Substitutions in a minibinder against a DUF2007 domain-containing protein

A tryptophan, set in a loop between two cysteines, was the most distinctive residue of the site on this target, a DUF2007 domain-containing protein from Betaproteobacteria. The site also took in a helix bearing an isoleucine and two histidines, along with several acidic side chains. The binder had 76 residues and three helices. No design was made or assayed, and all structures and binding effects here were computed.

Target sequence: MKLFLRCLDAIDAHHRANLLRSAGIRAEVRNTHLAGALGDIPFIEAGPQIWIDATESIERAQEVLKLAEAAPPQPDWRCECGENIEGQFAQCWNCGRIRPLDS

Starting binder sequence: GFKLVKRLQKKAERAYEKTKDPEIKEDLLIGAEALKEFRENRKKLSRRRKLMIFSFMLNLREALRKVEKEKGIPIN

Backbone model:
């Protein structure tokens, strides 16, 4: 494994790692322990890190993230339960129904 | 309404108390705090921040599945 990217927080790191994994790149998030979990704030000079397969191209991994962030948004949809759900969510945050498909 | 999000947050909080695995505990804590952030601030959060939280629901569900496998029963 080799260091690919430093992130601002754990949610950002895991999101980007999930994007890399969906493109077939082995990815790990490291250094996600934050002081809030222990009630103290330790001195942490580096935030969470994304590590990728040592044989993977840095340029390919960067392109995966760029393409994912440039993807056009899916349209918002209305759940059968009455909630209006933003298009980036495939599941209703109220009732848990999945975005309907044609047919 | 936030019925699903509230339910998942409560499941994560309960699972946190049931497991001793520090990696699972971390994912449960991150997930519970992210879902609370979403529920309390949905309209103020950027679209990108909300997408990141949705992405982490995959990780949260996996952490919950690991606790259920560890205990051999549903957490609900």
């Amino acid at each position: 494994m080799k260091l690919f990217l430093r992130c601002l927080d754990a949610i950002d790191a895991h999101h980007r790692a999930n994007l890399l994994r969906s493109a077939g790149i082995r990815a790990e998030v490291r250094n996600t322990h934050l002081a809030g979990a222990l009630g103290d704030i330790p001195f942490i000079e580096a935030g969470p890190q994304i590590w990728i397969d040592a044989t993977e191209s840095i340029e390919r991994a960067q392109e995966v993230l760029k393409l994912a962030e440039a993807a056009p948004p899916q349209p918002d949809w209305r759940c059968e339960c009455g909630e209006n759900i933003e298009g980036q969510f495939a599941q209703c945050w109220n009732c848990g129904r999945i975005r309907p498909l044609d047919s | 309404g936030f019925k699903l999000v509230k339910r998942l947050q409560k499941k994560a909080e309960r699972a946190y108390e049931k497991t001793k695995d520090p990696e699972i505990k971390e994912d449960l804590l991150i997930g519970a705090e992210a879902l609370k952030e979403f529920r309390e601030n949905r309209k103020k959060l950027s679209r990108r921040r909300k997408l990141m939280i949705f992405s982490f629901m995959l990780n949260l569900r996996e952490a919950l599945r690991k606790v259920e496998k560890e205990k051999g029963i549903p957490i609900n």

In the starting model, the binder's N-terminal residues lay along the target loop containing Trp93. Binder helices 2 and 3 met the target helix around Ile11 and His15, as well as the loop from Glu86 to Gln91. In each round a script made one substitution in the reference, the best design up to that point.

Round 1 tried M52D in binder helix 3, and computed binding went down sharply. Met52 had rested against the target's Asp12 and His15, whereas the aspartate variant could not be placed on the target with confidence. Repulsion from Asp12 was a plausible cause, though without a reliable pose it remained an inference. The starting design stayed the reference.

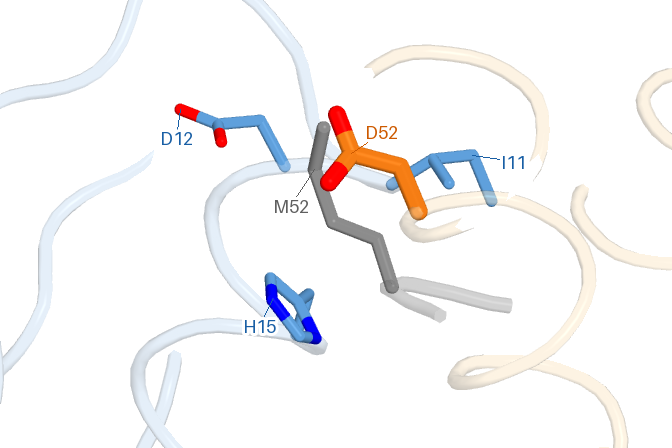
M52D beside target Ile11, Asp12 and His15, with the old side chain in gray, the new one in orange and the target's residues in blue. Only one of the repeated predictions is pictured each time, with dashes for its possible hydrogen bonds; a bond that most other predictions lack is treated as absent in the text.

In round 2, F2E in the binder's N-terminal loop was predicted to be very harmful. Phe2 had lain against target Trp93, and glutamate kept no stable contact. The binder's Lys3 also lost its hydrogen bonds and packing with target Asn94. New contacts from binder Leu51 to target Phe89 and binder Phe54 to Trp93 did not compensate. Removing the aromatic partner of the tryptophan probably loosened this end of the binder, and the substitution was discarded.

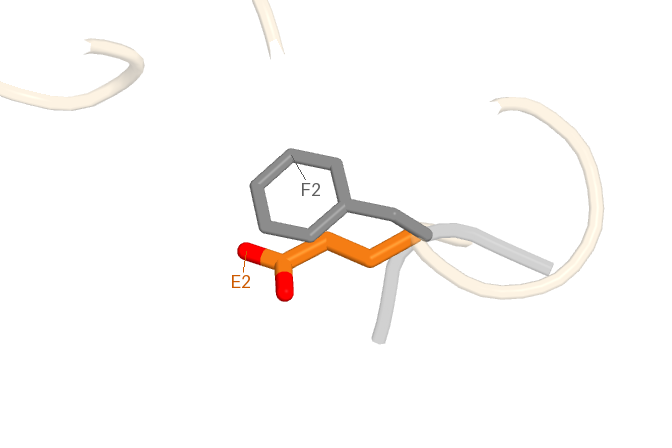
F2E, with the old binder laid onto the new pose and no target residue near enough to draw.

Round 3 introduced K3R at the start of helix 1, which left computed binding about level. Arginine still touched target Asn94 and kept a backbone hydrogen bond to it, although the bond between the two main chains disappeared, as did binder Leu4's contact with target Gly96. One long, positive side chain apparently served as well as another. The reference kept lysine.

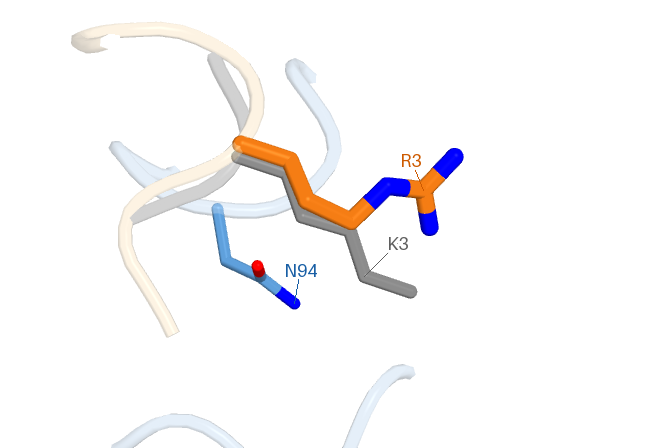
K3R next to target Asn94.

G1T, at the binder's N-terminus, came in round 4 and lowered computed binding greatly. The backbone of Gly1 had hydrogen-bonded to target Glu83, but threonine made no lasting contact. Binder Lys3 lost packing and a hydrogen bond with target Asn94, and binder Phe38 came away from target Phe89. A branched residue may have restricted a chain end that needed glycine's flexibility or small size. Glycine was retained.

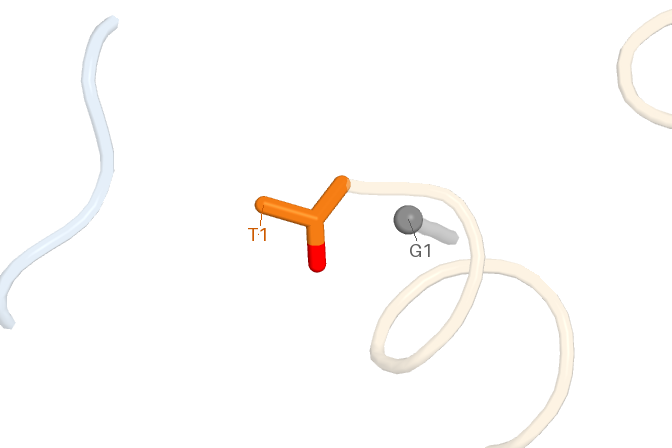
G1T, with the old binder overlaid on the new pose and no target residue within drawing range.

Round 5 brought L4F in helix 1, and computed binding went up. Leucine had contacted the target's Gln91, Trp93 and Gly96, while phenylalanine lay against Gln91, Asn94, Cys95 and Gly96. The main-chain hydrogen bonds to Trp93 and Asn94 survived, although binder Ile30 lost touch with target Ala10. The flat ring seemed to cover more of the loop without disturbing the backbone pairing. This design became the reference.

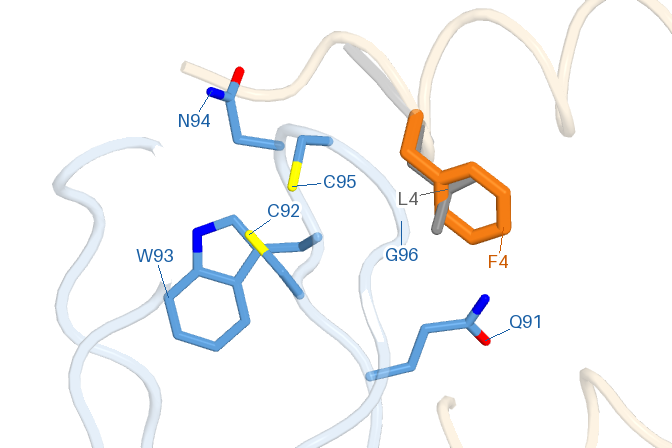
L4F against the target loop from Gln91 to Gly96.

In round 6, F56N in helix 3 raised computed binding by a large margin. Phe56 had pressed against target Ile11 and His14. Asparagine kept the Ile11 contact and added a hydrogen bond to that residue's backbone. In binder helix 2, Glu26 now touched and hydrogen-bonded to His14, and Ile30 regained Ala10, at the cost of a hydrogen bond from binder Ser55 to target Asn18. The smaller amide probably both satisfied a backbone polar group and made room for helix 2. The new reference carried L4F and F56N.

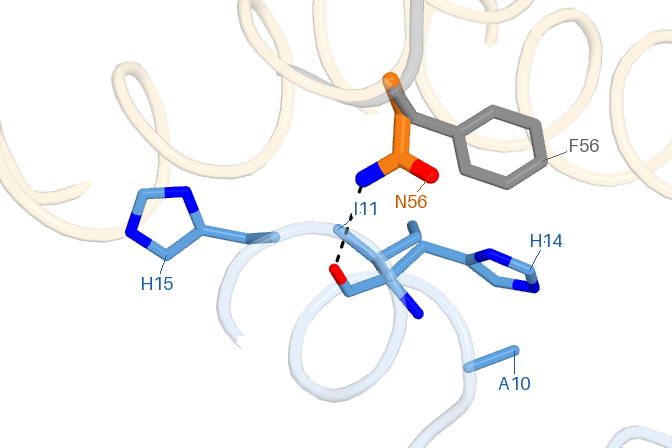
F56N among target Ala10, Ile11, His14 and His15.

Round 7 tested L51M in helix 3, with no appreciable change in computed binding. Methionine sat against target His15 and Gln88 just as leucine had, as might be expected of a similarly sized nonpolar side chain. Binder Ser55 recovered its hydrogen bond to target Asn18 without evident benefit, and the reference was unchanged.

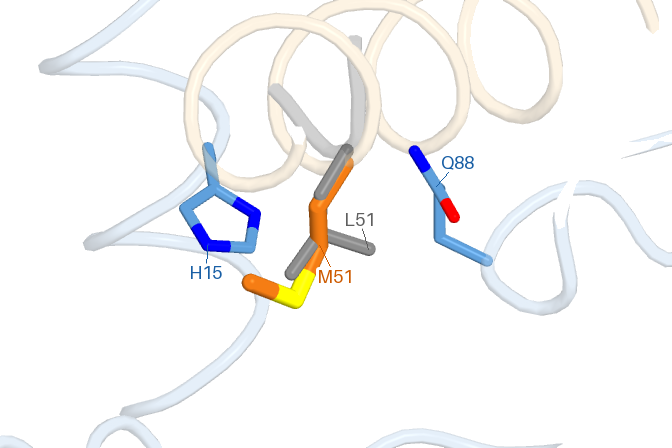
L51M with target His15 and Gln88.

L51A, at the same position in round 8, was predicted to be harmless. Alanine still touched target Gln88 but could not reach His15, and the bond from binder Ser55 to target Asn18 again returned. Together, the two variants suggested that bulk at this position contributed little. Leucine stayed.

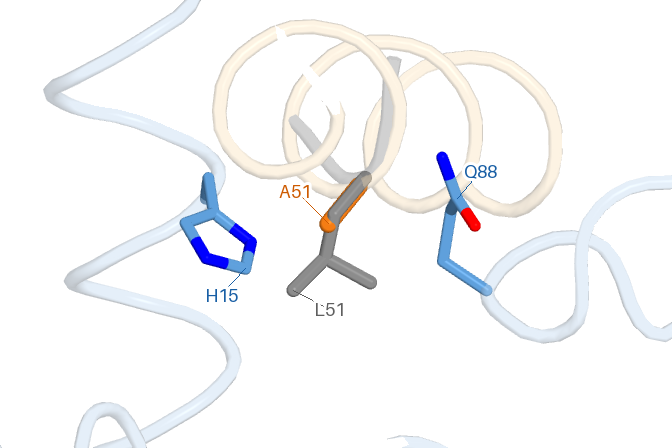
L51A with target His15 and Gln88.

Round 9 made R47S in helix 3, and computed binding held steady. Arg47 had formed salt bridges with target Asp76 and Glu86 and packed against Glu86 and Gln88. Serine gave these up but preserved the side-chain and backbone hydrogen bonds to Gln88. Elsewhere, binder Ser55 bonded to target Asn18 and binder Lys50 left target Phe89. Salt bridges must compete with water, which may explain why these were dispensable. The substitution was not carried forward.

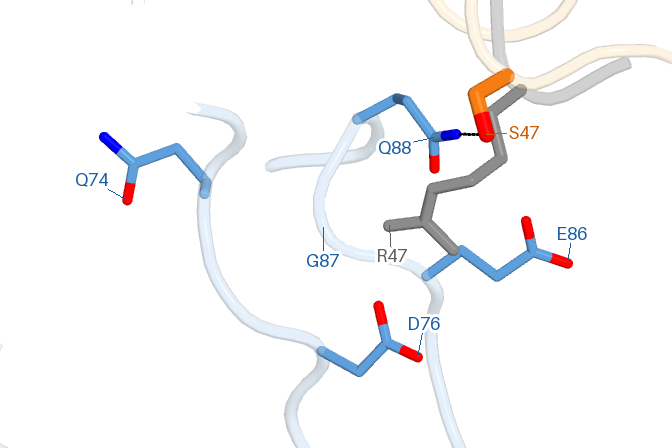
R47S near target Asp76, Glu86 and Gln88.

In round 10, D27G in helix 2 had essentially no effect on computed binding. Asp27 had only grazed target His14, and glycine made no persistent contact, so there was probably little to lose. Binder Lys50 also slipped off target Phe89. The reference kept aspartate.

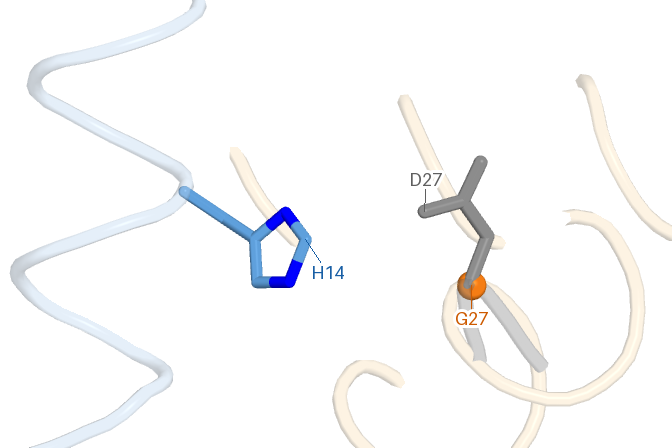
D27G near target His14.

Round 11 returned to helix 1 with F4W, and computed binding fell steeply. Tryptophan touched only target Trp93 and Asn94, giving up phenylalanine's contacts with Gln91, Cys95 and Gly96 and its main-chain hydrogen bonds. The damage spread along the binder: Lys3 lost its hydrogen bond to Asn94, and Val5 lost both packing and backbone pairing with Trp93. A position that accepted leucine and favored phenylalanine seemed unable to fit a double ring while keeping the two backbones together. Phe4 remained.

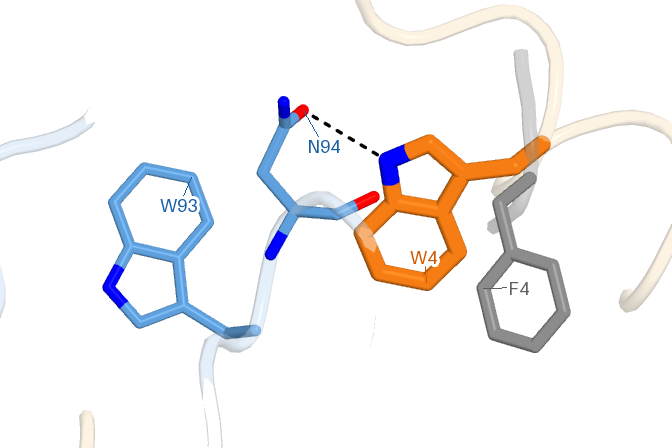
F4W beside target Trp93 and Asn94, with the old binder laid onto the new pose.

R61T in helix 3, tried in round 12, was predicted to be harmless. Arginine had hydrogen-bonded to target Gln91, and the shorter threonine made no regular contact. That bond appeared to add little, but its removal gained nothing either, so the reference stood.

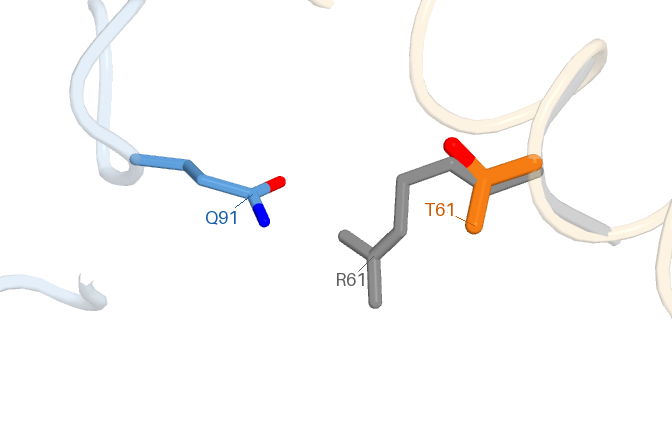
R61T near target Gln91.

Round 13 revisited helix 3 with M52R, and computed binding was about the same. Arginine preserved methionine's packing on target Asp12 and His15 and added salt bridges to Asp12 and Glu69. It also came close to the target's positive Arg16, which may have offset them. Taken with round 1, this suggested that the position tolerated a long side chain, neutral or positive, but not a short acidic one. Methionine was kept.

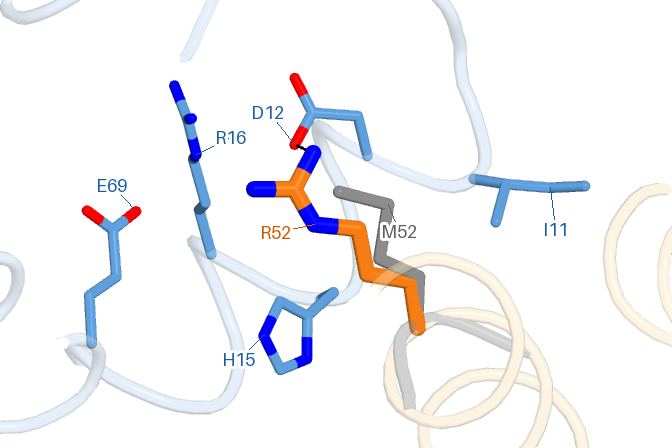
M52R among target Asp12, His15, Arg16 and Glu69.

In round 14, I53M in helix 3 was predicted to be harmful. Isoleucine had only brushed target Ile11 and Phe89, and methionine brushed Ile11 alone. Such faint contacts did not explain the decline, though a change in the binder's own packing was possible. The substitution was dropped.

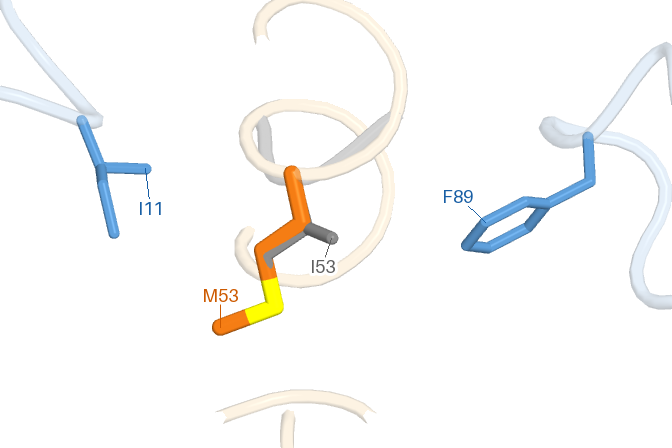
I53M with target Ile11 and Phe89.

Round 15 placed R48Y in helix 3, and computed binding scarcely moved. In the reference, Arg48 formed a salt bridge with target Glu69 but lay near target Arg16. Tyrosine only skimmed His15, Arg16 and Glu69, and binder Lys50 lost its contact with target Phe89. Removing an attraction and a repulsion together may have balanced out. Arginine stayed in the reference.

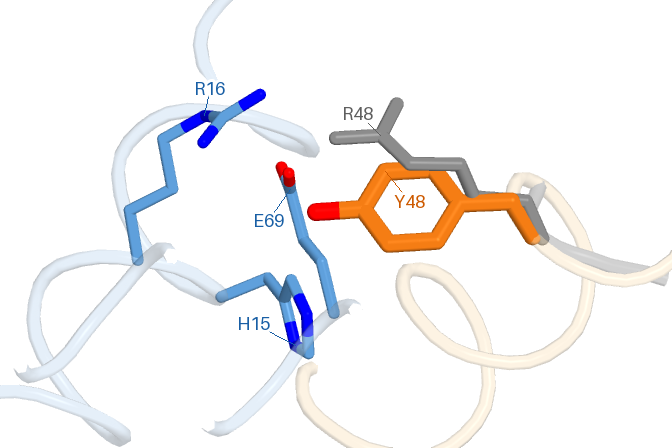
R48Y near target His15, Arg16 and Glu69.

With I30V in helix 2, round 16 saw computed binding go down heavily. Ile30 had nestled against target Ala10, Ile11 and His14, while valine held none of them consistently. Valine is only one carbon smaller, so the result suggested that this patch needed isoleucine's full reach. The reference kept Ile30.

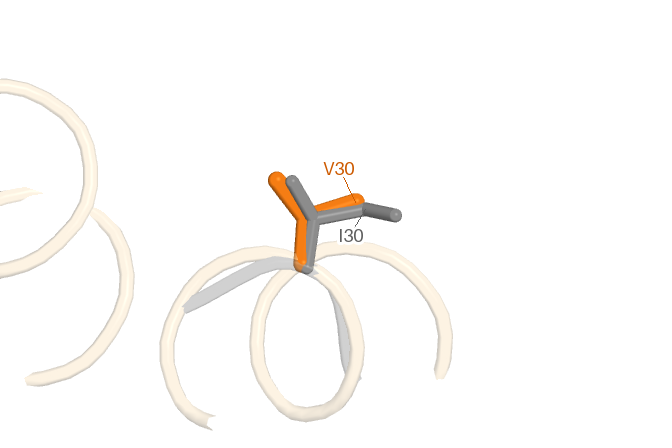
I30V, with the old binder superposed on the new pose and no target residue close enough to show.

Round 17 tried E33L in helix 2, which was predicted to be harmless. Neither glutamate nor leucine made sustained contact with the target, so the added nonpolar surface apparently had nothing to bury against. The hydrogen bond from binder Ser55 to target Asn18 reappeared, again without benefit, and the substitution was not adopted.

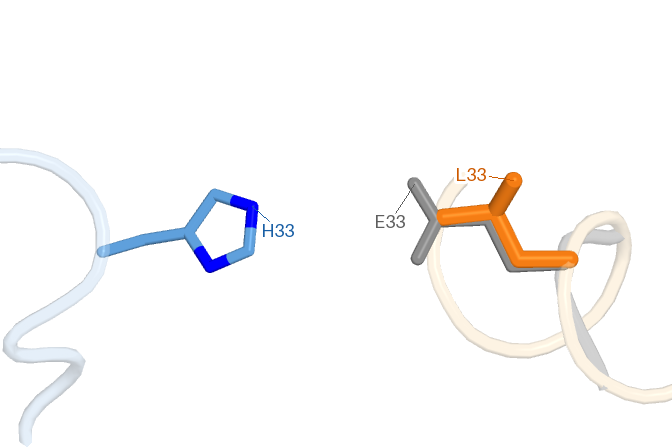
E33L near target His33.

The best design overall was the reference from round 6, carrying L4F and F56N. Its computed binding was far above that of the start, and its interface was predicted with confidence.

Final binder sequence: GFKFVKRLQKKAERAYEKTKDPEIKEDLLIGAEALKEFRENRKKLSRRRKLMIFSNMLNLREALRKVEKEKGIPIN

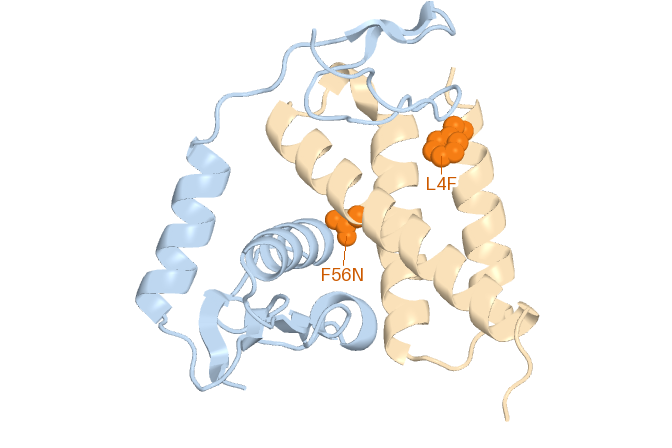
The whole final complex, with the target in pale blue, the binder in pale orange and the side chains that differ from the start as orange spheres.

The predictions favored a binder that held two parts of this target. At the Trp93 loop, they favored glycine at binder position 1, an aromatic ring at 2 and phenylalanine at 4, with the backbone of residues 4 and 5 hydrogen-bonded to the loop. At the target helix, they favored isoleucine at binder position 30 against Ala10, Ile11 and His14, a small amide at 56 to bond with the Ile11 backbone, and a long neutral or positive side chain at 52 beside Asp12. Binder Phe38 and Phe54 also packed against target Phe89, but were never varied.

Binder positions 3, 27, 33, 47, 48, 51 and 61 tolerated the substitutions tried, and salt bridges gained or lost in helix 3 made little predicted difference. The changes to avoid for computed binding were threonine at 1, an acid at 2 or 52, the bulk of tryptophan at 4, the shorter valine at 30 and, less severely, methionine at 53.